# Tuning a nanobody against a bacterial ester cyclase

A leucine at the end of a helix, between a valine and an aspartate, marks the site where this nanobody meets its target, a bacterial ester cyclase. All structures and binding effects here are computed rather than measured.

Target sequence: MMSSSRNAEIVRDYHERVWVLDDLTAIDEHWSPSASVAVTGFDSSTLDAIRADAERYRGAFIDVDAQILDIIAEGDKVALHWRTSGRHVGPYGSVGATGRVITMEGMDIFRLADGLIVDCQSLWDGLSVYEQLGVLQYPE

Starting nanobody: QVQLQESGGGLVQPGGSLRLSCAASGFISSFPLLSWVRQAPEKGLEWVSTIRTSDGRTYYKDSVKGRFTVSRDNAKNTLYLQMNSLKPEDAAQYYCARRTKRLIDGRRERVWLRGQGTQVTVSS

Backbone model:
């Protein structure tokens, strides 16, 4: 049985390898092949969708500063509070490069079994991102 | 443009140590991440180590972990790589580098922007 501090190390290594080091092989190393991801407002996704999201971010942003603000492990779960900044230099969804520095902040809850991530629930402030990109209109 | 210049390479016996330096013409703190990469003959560039300039957190390739230490001195505007317990497989041209995007054949590609390098040779 893996300790919760070991689980926190696994999540930290995954996050830093993907978001700091541009090492997407960490996804295959740390995630169960059958793992699921839930993002607020979207249906559960497969591991291929996790890869695609990481590649989309890496394609759109440069000068990335990905920080772990807090990491808390209890039992088989790890909560991760993250903040990532980058300069928007490529397409991000339907939004073409703006040149703006964008800061994303969010929280993920991972569940691990046998040293592998088996699911993740993610919540992040998408409204703030669209506002920073300059594409959000507020009602009067 | 910021220029990067590596120094401190040389010939060392297996188990020996070297300290590499990277001088920058601009502020190294202006880049969120600075890295050491290396290239052995007939091989591509291999990532070795990275430091985050904002808080000094460091990252290492598994094969050098515990033997190499990356650091920086913002006052001297210099990035360092302390290499201990050197092995023949560490012999390479070493570069300090950062990631950038460059247009290649109509596509934006992530590439290493680096200096001229400094040679590390490990032989008995």

Numbering runs sequentially along each chain, without an antibody scheme. At the start, the binder's Leu33, Trp47, Thr50 and Tyr59 cover the target's hydrophobic pair, Val20 and Leu21. Binder Arg57 and Arg110 form salt bridges with target Glu16 and Asp22, respectively. Each variant is made from, and compared with, the best nanobody so far, called the working design.

## Ile28→Leu

Binder Ile28, in CDR1, has no lasting contact with the target. Does leucine make a difference?

The calculation rates the two about equally, so isoleucine stays. Leucine also makes no steady contact.

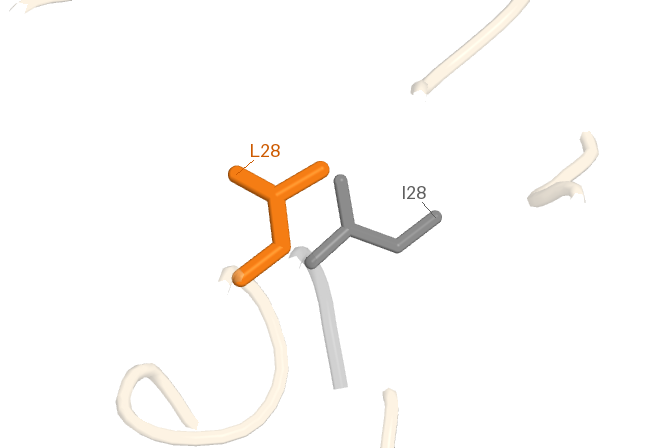
Ile28→Leu has no target residue close enough to draw; close-ups show old side chains in gray, new ones in orange and target residues in blue. Here and below, any dashes link polar atoms that lie close in one sampled model; the discussion ignores those that don't recur across predictions.

## Ser54→Tyr/Thr100→Tyr/Lys101→Arg

Ser54 in CDR2 grazes target Asp65 and Gln67, and Thr100 in CDR3 grazes target Ile62. Neighboring Lys101 hydrogen-bonds to the target's Gly59 backbone and rests against its Ile62 and Val89. What if all three grow?

The variant underperforms badly in silico and is dropped. It has no reliable pose. Crowding is plausible, but no single replacement can be blamed.

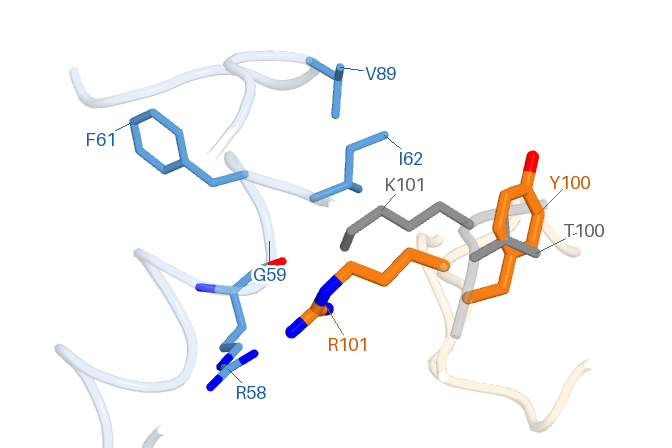
Lys101→Arg and Thr100→Tyr with target Arg58, Gly59, Phe61, Ile62 and Val89.

## Pro32→Phe

How does phenylalanine fare in CDR1, where Pro32 lies against target Asp63?

This variant is expected to be a much weaker binder, and proline stays. No dependable complex emerges, perhaps because a bulky, rigid ring fits poorly beside this acidic stretch.

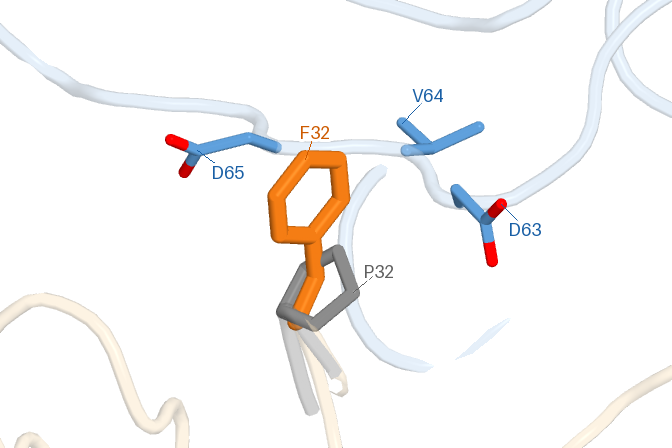
Pro32→Phe with target Asp63, Val64 and Asp65.

## Ser30→Asp/Arg99→Lys/Arg108→Pro

Ser30 in CDR1 has no steady partner. In CDR3, Arg99 skims target Asp22 and Ile62, and Arg108 skims target Val89. What follows from replacing them together?

The combination is favored by the calculation and becomes the working design. Lys99 forms a salt bridge with target Asp22, while Asp30 and Pro108 make no lasting contact. The new charge pair is a likely contributor, though it is not tested alone.

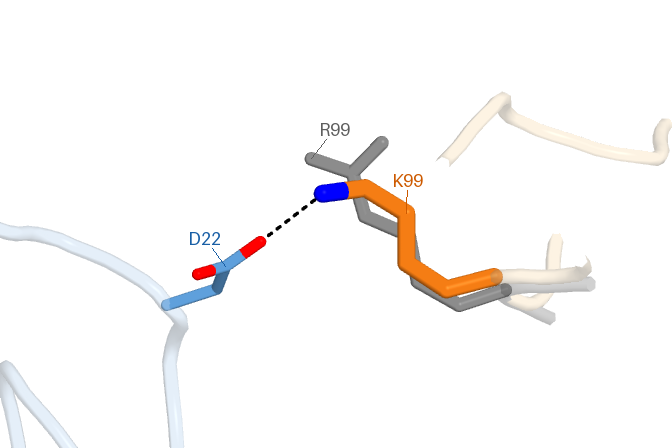
Arg99→Lys with target Asp22.

## Arg98→Gln

Arg98 in CDR3 only brushes target Asp63. What does neutral glutamine do here?

The replacement is computed to be highly unfavorable and is discarded. The nanobody has no reliable placement, which so light a contact hardly explains. Arginine may support the loop or offset nearby negative charge.

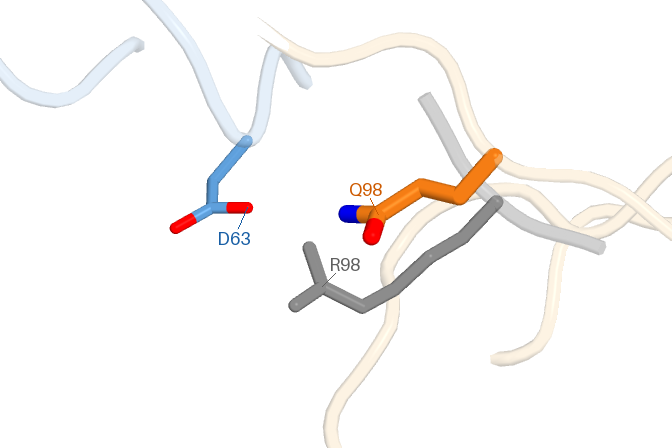
Arg98→Gln with target Asp63.

## Lys101→Tyr

What happens when tyrosine replaces Lys101, the CDR3 residue hydrogen-bonded to the target's Gly59 backbone?

The variant outperforms the working design by a wide margin in silico and takes its place. Tyr101 lies against target Ile62 and Val89. Binder Arg107 now reaches target Pro91, and binder Pro108 meets target Gly59 and Val89, although binder Pro32 loses some contact. The gain may come from better loop packing or from removing a positive charge near target Arg58.

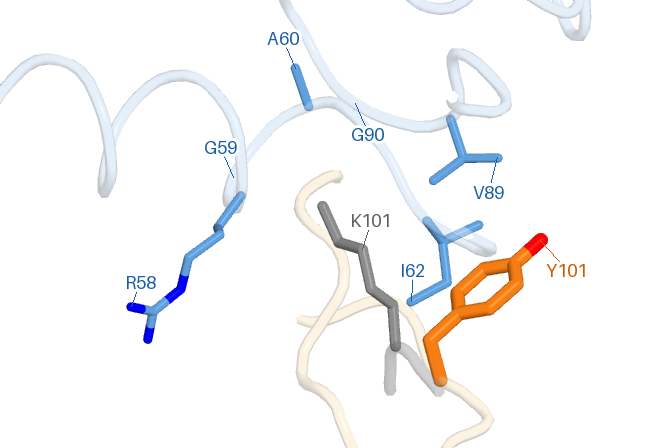
Lys101→Tyr with target Arg58, Gly59, Ile62 and Val89.

## Arg52→His/Tyr101→Phe/Arg110→Ser

Arg52 in CDR2 hydrogen-bonds to the target's Ala66 backbone. In CDR3, Tyr101 covers target Ile62 and Val89, while Arg110 pairs with target Asp22 and bonds to the backbone of target Arg58 and Phe61. How does this trio of replacements fare?

It is strongly disfavored by the calculation and is not kept. In a shifted pose, His52 hydrogen-bonds to target Asp65, Ser110 bonds to target Asp22, and Phe101 moves onto target Asp22 and Arg58. The shorter replacements for arginine probably cannot reach the same backbone groups, though the effects are entangled.

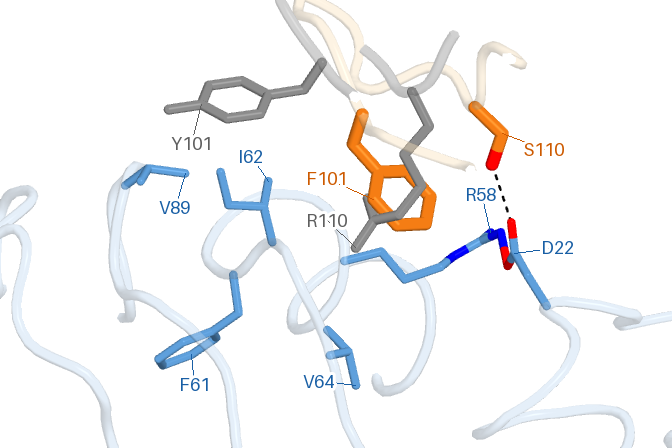
Arg110→Ser and Tyr101→Phe with target Asp22, Arg58, Phe61, Ile62 and Val89.

## Ile28→Leu in a new background

Ile28 in CDR1 still lacks a steady target contact. Does leucine behave differently now?

The prediction is essentially unchanged, as is the working design. Neither isomer engages the target.

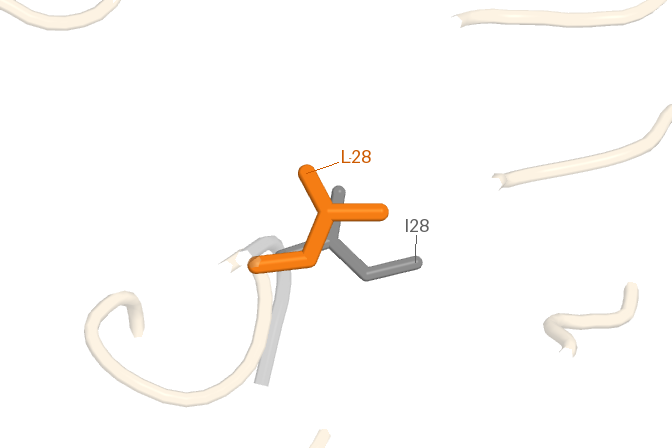
Ile28→Leu, with no target residue near enough to show.

## Thr50→Ser/Tyr101→Val

Thr50 in CDR2 touches target Leu21, and Tyr101 touches target Ile62 and Val89. What if both shrink?

The pair is computed to be roughly neutral and is not adopted. Ser50 only grazes target Leu21, while Val101 sits against target Gly59 and Ile62. An aromatic ring therefore seems dispensable at position 101.

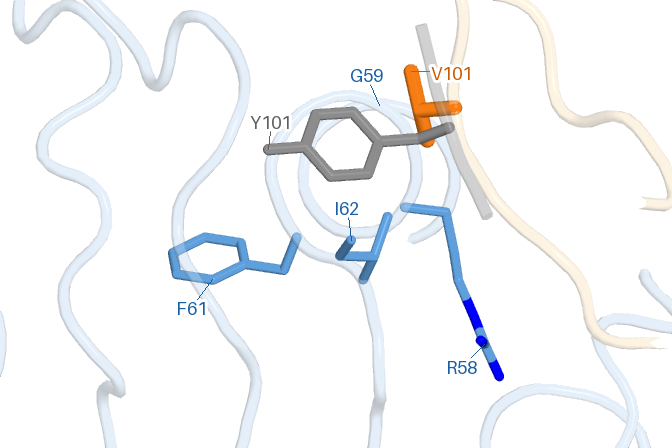
Tyr101→Val with target Arg58, Gly59, Phe61 and Ile62, the old binder laid onto the new pose.

## Tyr59→Val/Thr100→Trp/Gly106→Trp

Tyr59 in CDR2 spans target Glu16, Val20 and Leu21. In CDR3, Thr100 has no steady contact, and Gly106 skims target Val89, Gly90 and Pro91. What do a valine and two tryptophans bring?

A far weaker binder is expected, so the variant is set aside. Without a trustworthy pose the cause is uncertain: valine may uncover the hydrophobic patch, or the tryptophans may distort CDR3.

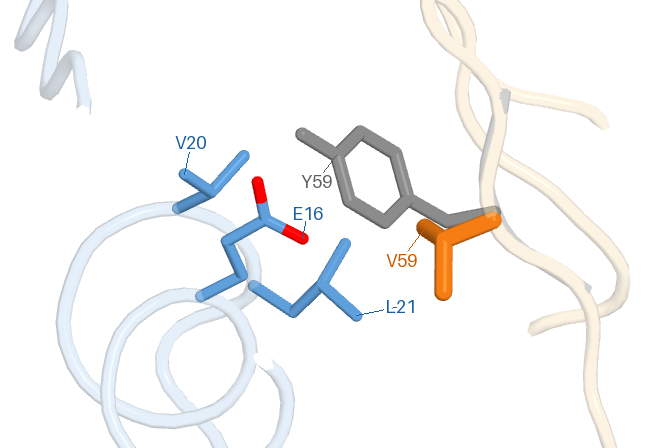
Tyr59→Val with target Glu16, Val20 and Leu21, the variant laid onto the earlier pose.

## Arg57→Tyr

Arg57 in CDR2 forms a salt bridge with target Glu16 but also lies near the positive charge of target Arg12. How does uncharged tyrosine compare?

It underperforms severely in silico, and arginine stays. Tyr57 hardly reaches target Glu16, suggesting that the salt bridge is worth more than relief from the neighboring repulsion.

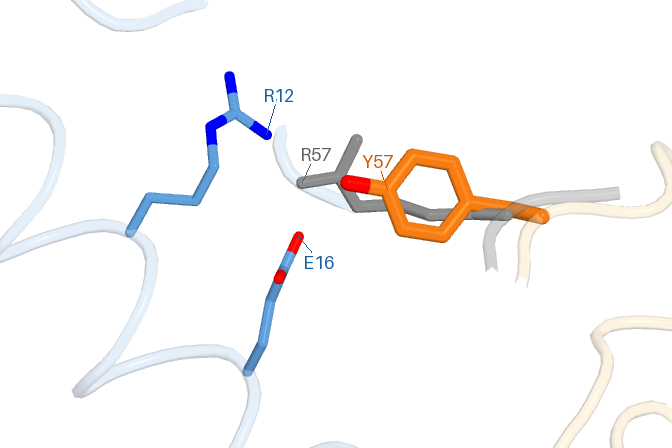
Arg57→Tyr with target Arg12 and Glu16.

## Arg52→Lys/Arg110→Asp

Binder Arg52 bonds to the target's Ala66 backbone, and binder Arg110 engages target Asp22, Arg58 and Phe61. What if the first keeps its charge and the second reverses it?

The calculation heavily disfavors this pair, and both arginines remain. No credible pose is found. Asp110 would probably repel target Asp22, though Lys52 may share the blame.

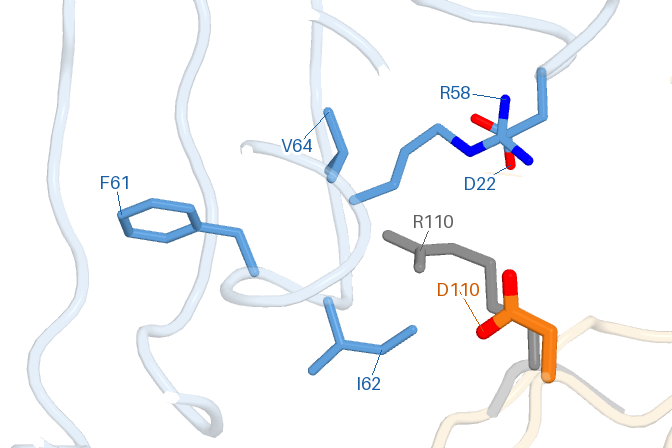
Arg110→Asp with target Asp22, Arg58 and Phe61, the variant laid onto the earlier pose.

## Leu103→Asp/Gly106→Ile/Arg110→Leu

Leu103 and Gly106 lightly touch the target loop around Val89, while Arg110 holds its salt bridge and backbone hydrogen bonds. How does CDR3 take these replacements?

They are computed to be very unfavorable and are rejected. The pose shifts, with Asp103 and Ile106 making no steady contact. Leu110 leans on target Asp22 and Arg58 but cannot make arginine's polar bonds, which plausibly accounts for part of the loss.

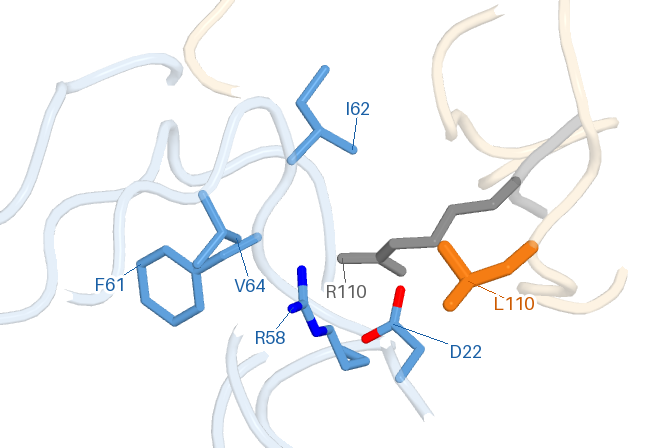
Arg110→Leu with target Asp22, Arg58 and Phe61.

## Pro32→Lys

What does lysine do in place of Pro32, the CDR1 residue resting on target Asp63?

Predicted binding stays about level, and proline is retained. Lys32 lies along target Asp63 and Asp65 without forming a salt bridge. Proline itself seems unnecessary, and a flexible chain may fit where phenylalanine does not.

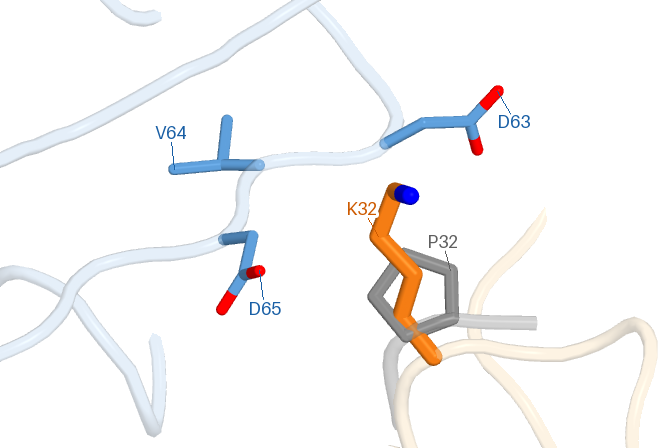
Pro32→Lys with target Asp63, Val64 and Asp65.

## Thr53→Ser/Tyr101→Asn

Thr53 in CDR2 has no lasting target contact, while Tyr101 in CDR3 covers target Ile62 and Val89. What comes of smaller polar residues at both positions?

This variant outperforms the working design in silico and replaces it. Asn101 hydrogen-bonds to the backbone of target Arg58 and Gly59 and still touches target Ile62. Binder Arg98 gains a salt bridge with target Asp63, and binder Lys99 bonds to the target's Leu21 backbone, while packing on target Val89 and Pro91 is lost. Ser53 makes no steady contact, so the compact amide is the likelier cause, although the two are not tested separately.

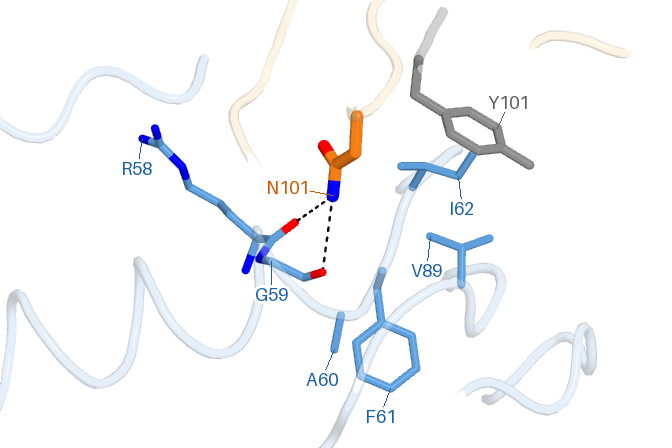
Tyr101→Asn with target Arg58, Gly59, Ile62 and Val89.

## Thr50→Phe/Lys99→Tyr

Thr50 in CDR2 sits against target Leu21, and Lys99 in CDR3 bonds to that leucine's backbone while pairing with target Asp22. How do aromatic rings fare here?

The variant is expected to bind far more weakly and is not carried forward. Its placement is unreliable. Crowding around the leucine and loss of the salt bridge are both reasonable explanations.

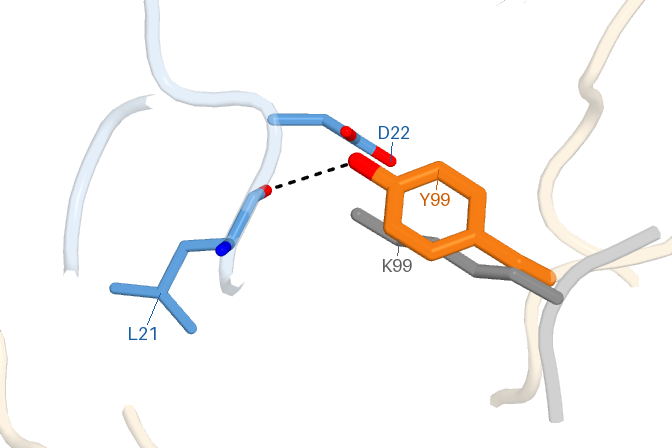
Lys99→Tyr with target Leu21 and Asp22.

## What does this target want from a binder?

The best design carries Ser30→Asp/Thr53→Ser/Arg99→Lys/Lys101→Asn/Arg108→Pro. It has a confidently modelled interface and far outperforms the starting nanobody in silico.

Final nanobody: QVQLQESGGGLVQPGGSLRLSCAASGFISDFPLLSWVRQAPEKGLEWVSTIRSSDGRTYYKDSVKGRFTVSRDNAKNTLYLQMNSLKPEDAAQYYCARKTNRLIDGRPERVWLRGQGTQVTVSS

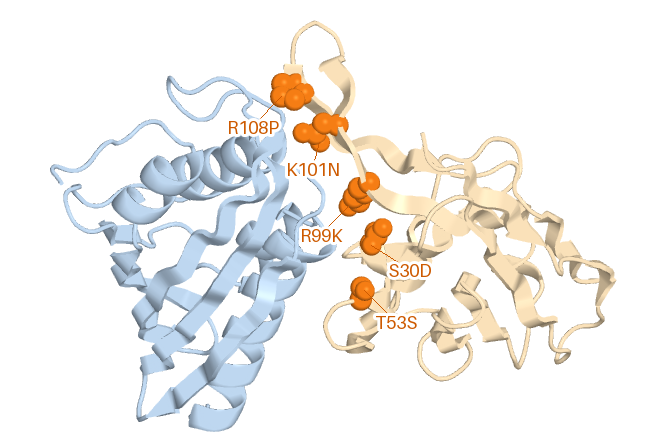
The final complex, with the target pale blue, the binder pale orange and side chains that differ from the start as orange spheres.

The predictions favor a hydrophobic patch flanked by charge pairs. Binder Leu33, Trp47, Thr50 and Tyr59 cover target Val20 and Leu21. Long, positive side chains answer the target's acids: binder Arg57 meets Glu16, Lys99 and Arg110 meet Asp22, Arg98 meets Asp63, and Arg52 meets Asp65. Single replacements support the value of Arg57 and Arg98, while evidence for the others comes from combinations.

The calculation also favors designs with hydrogen bonds to the target's backbone, supplied by binder Arg52, Lys99, Asn101 and Arg110. Position 101 does best with an uncharged residue touching target Ile62, whereas position 28 accepts leucine and position 32 accepts lysine without clear benefit.

The predictions argue against removing the arginines that face acids, placing phenylalanine at position 32, or adding several bulky side chains to the interface at once.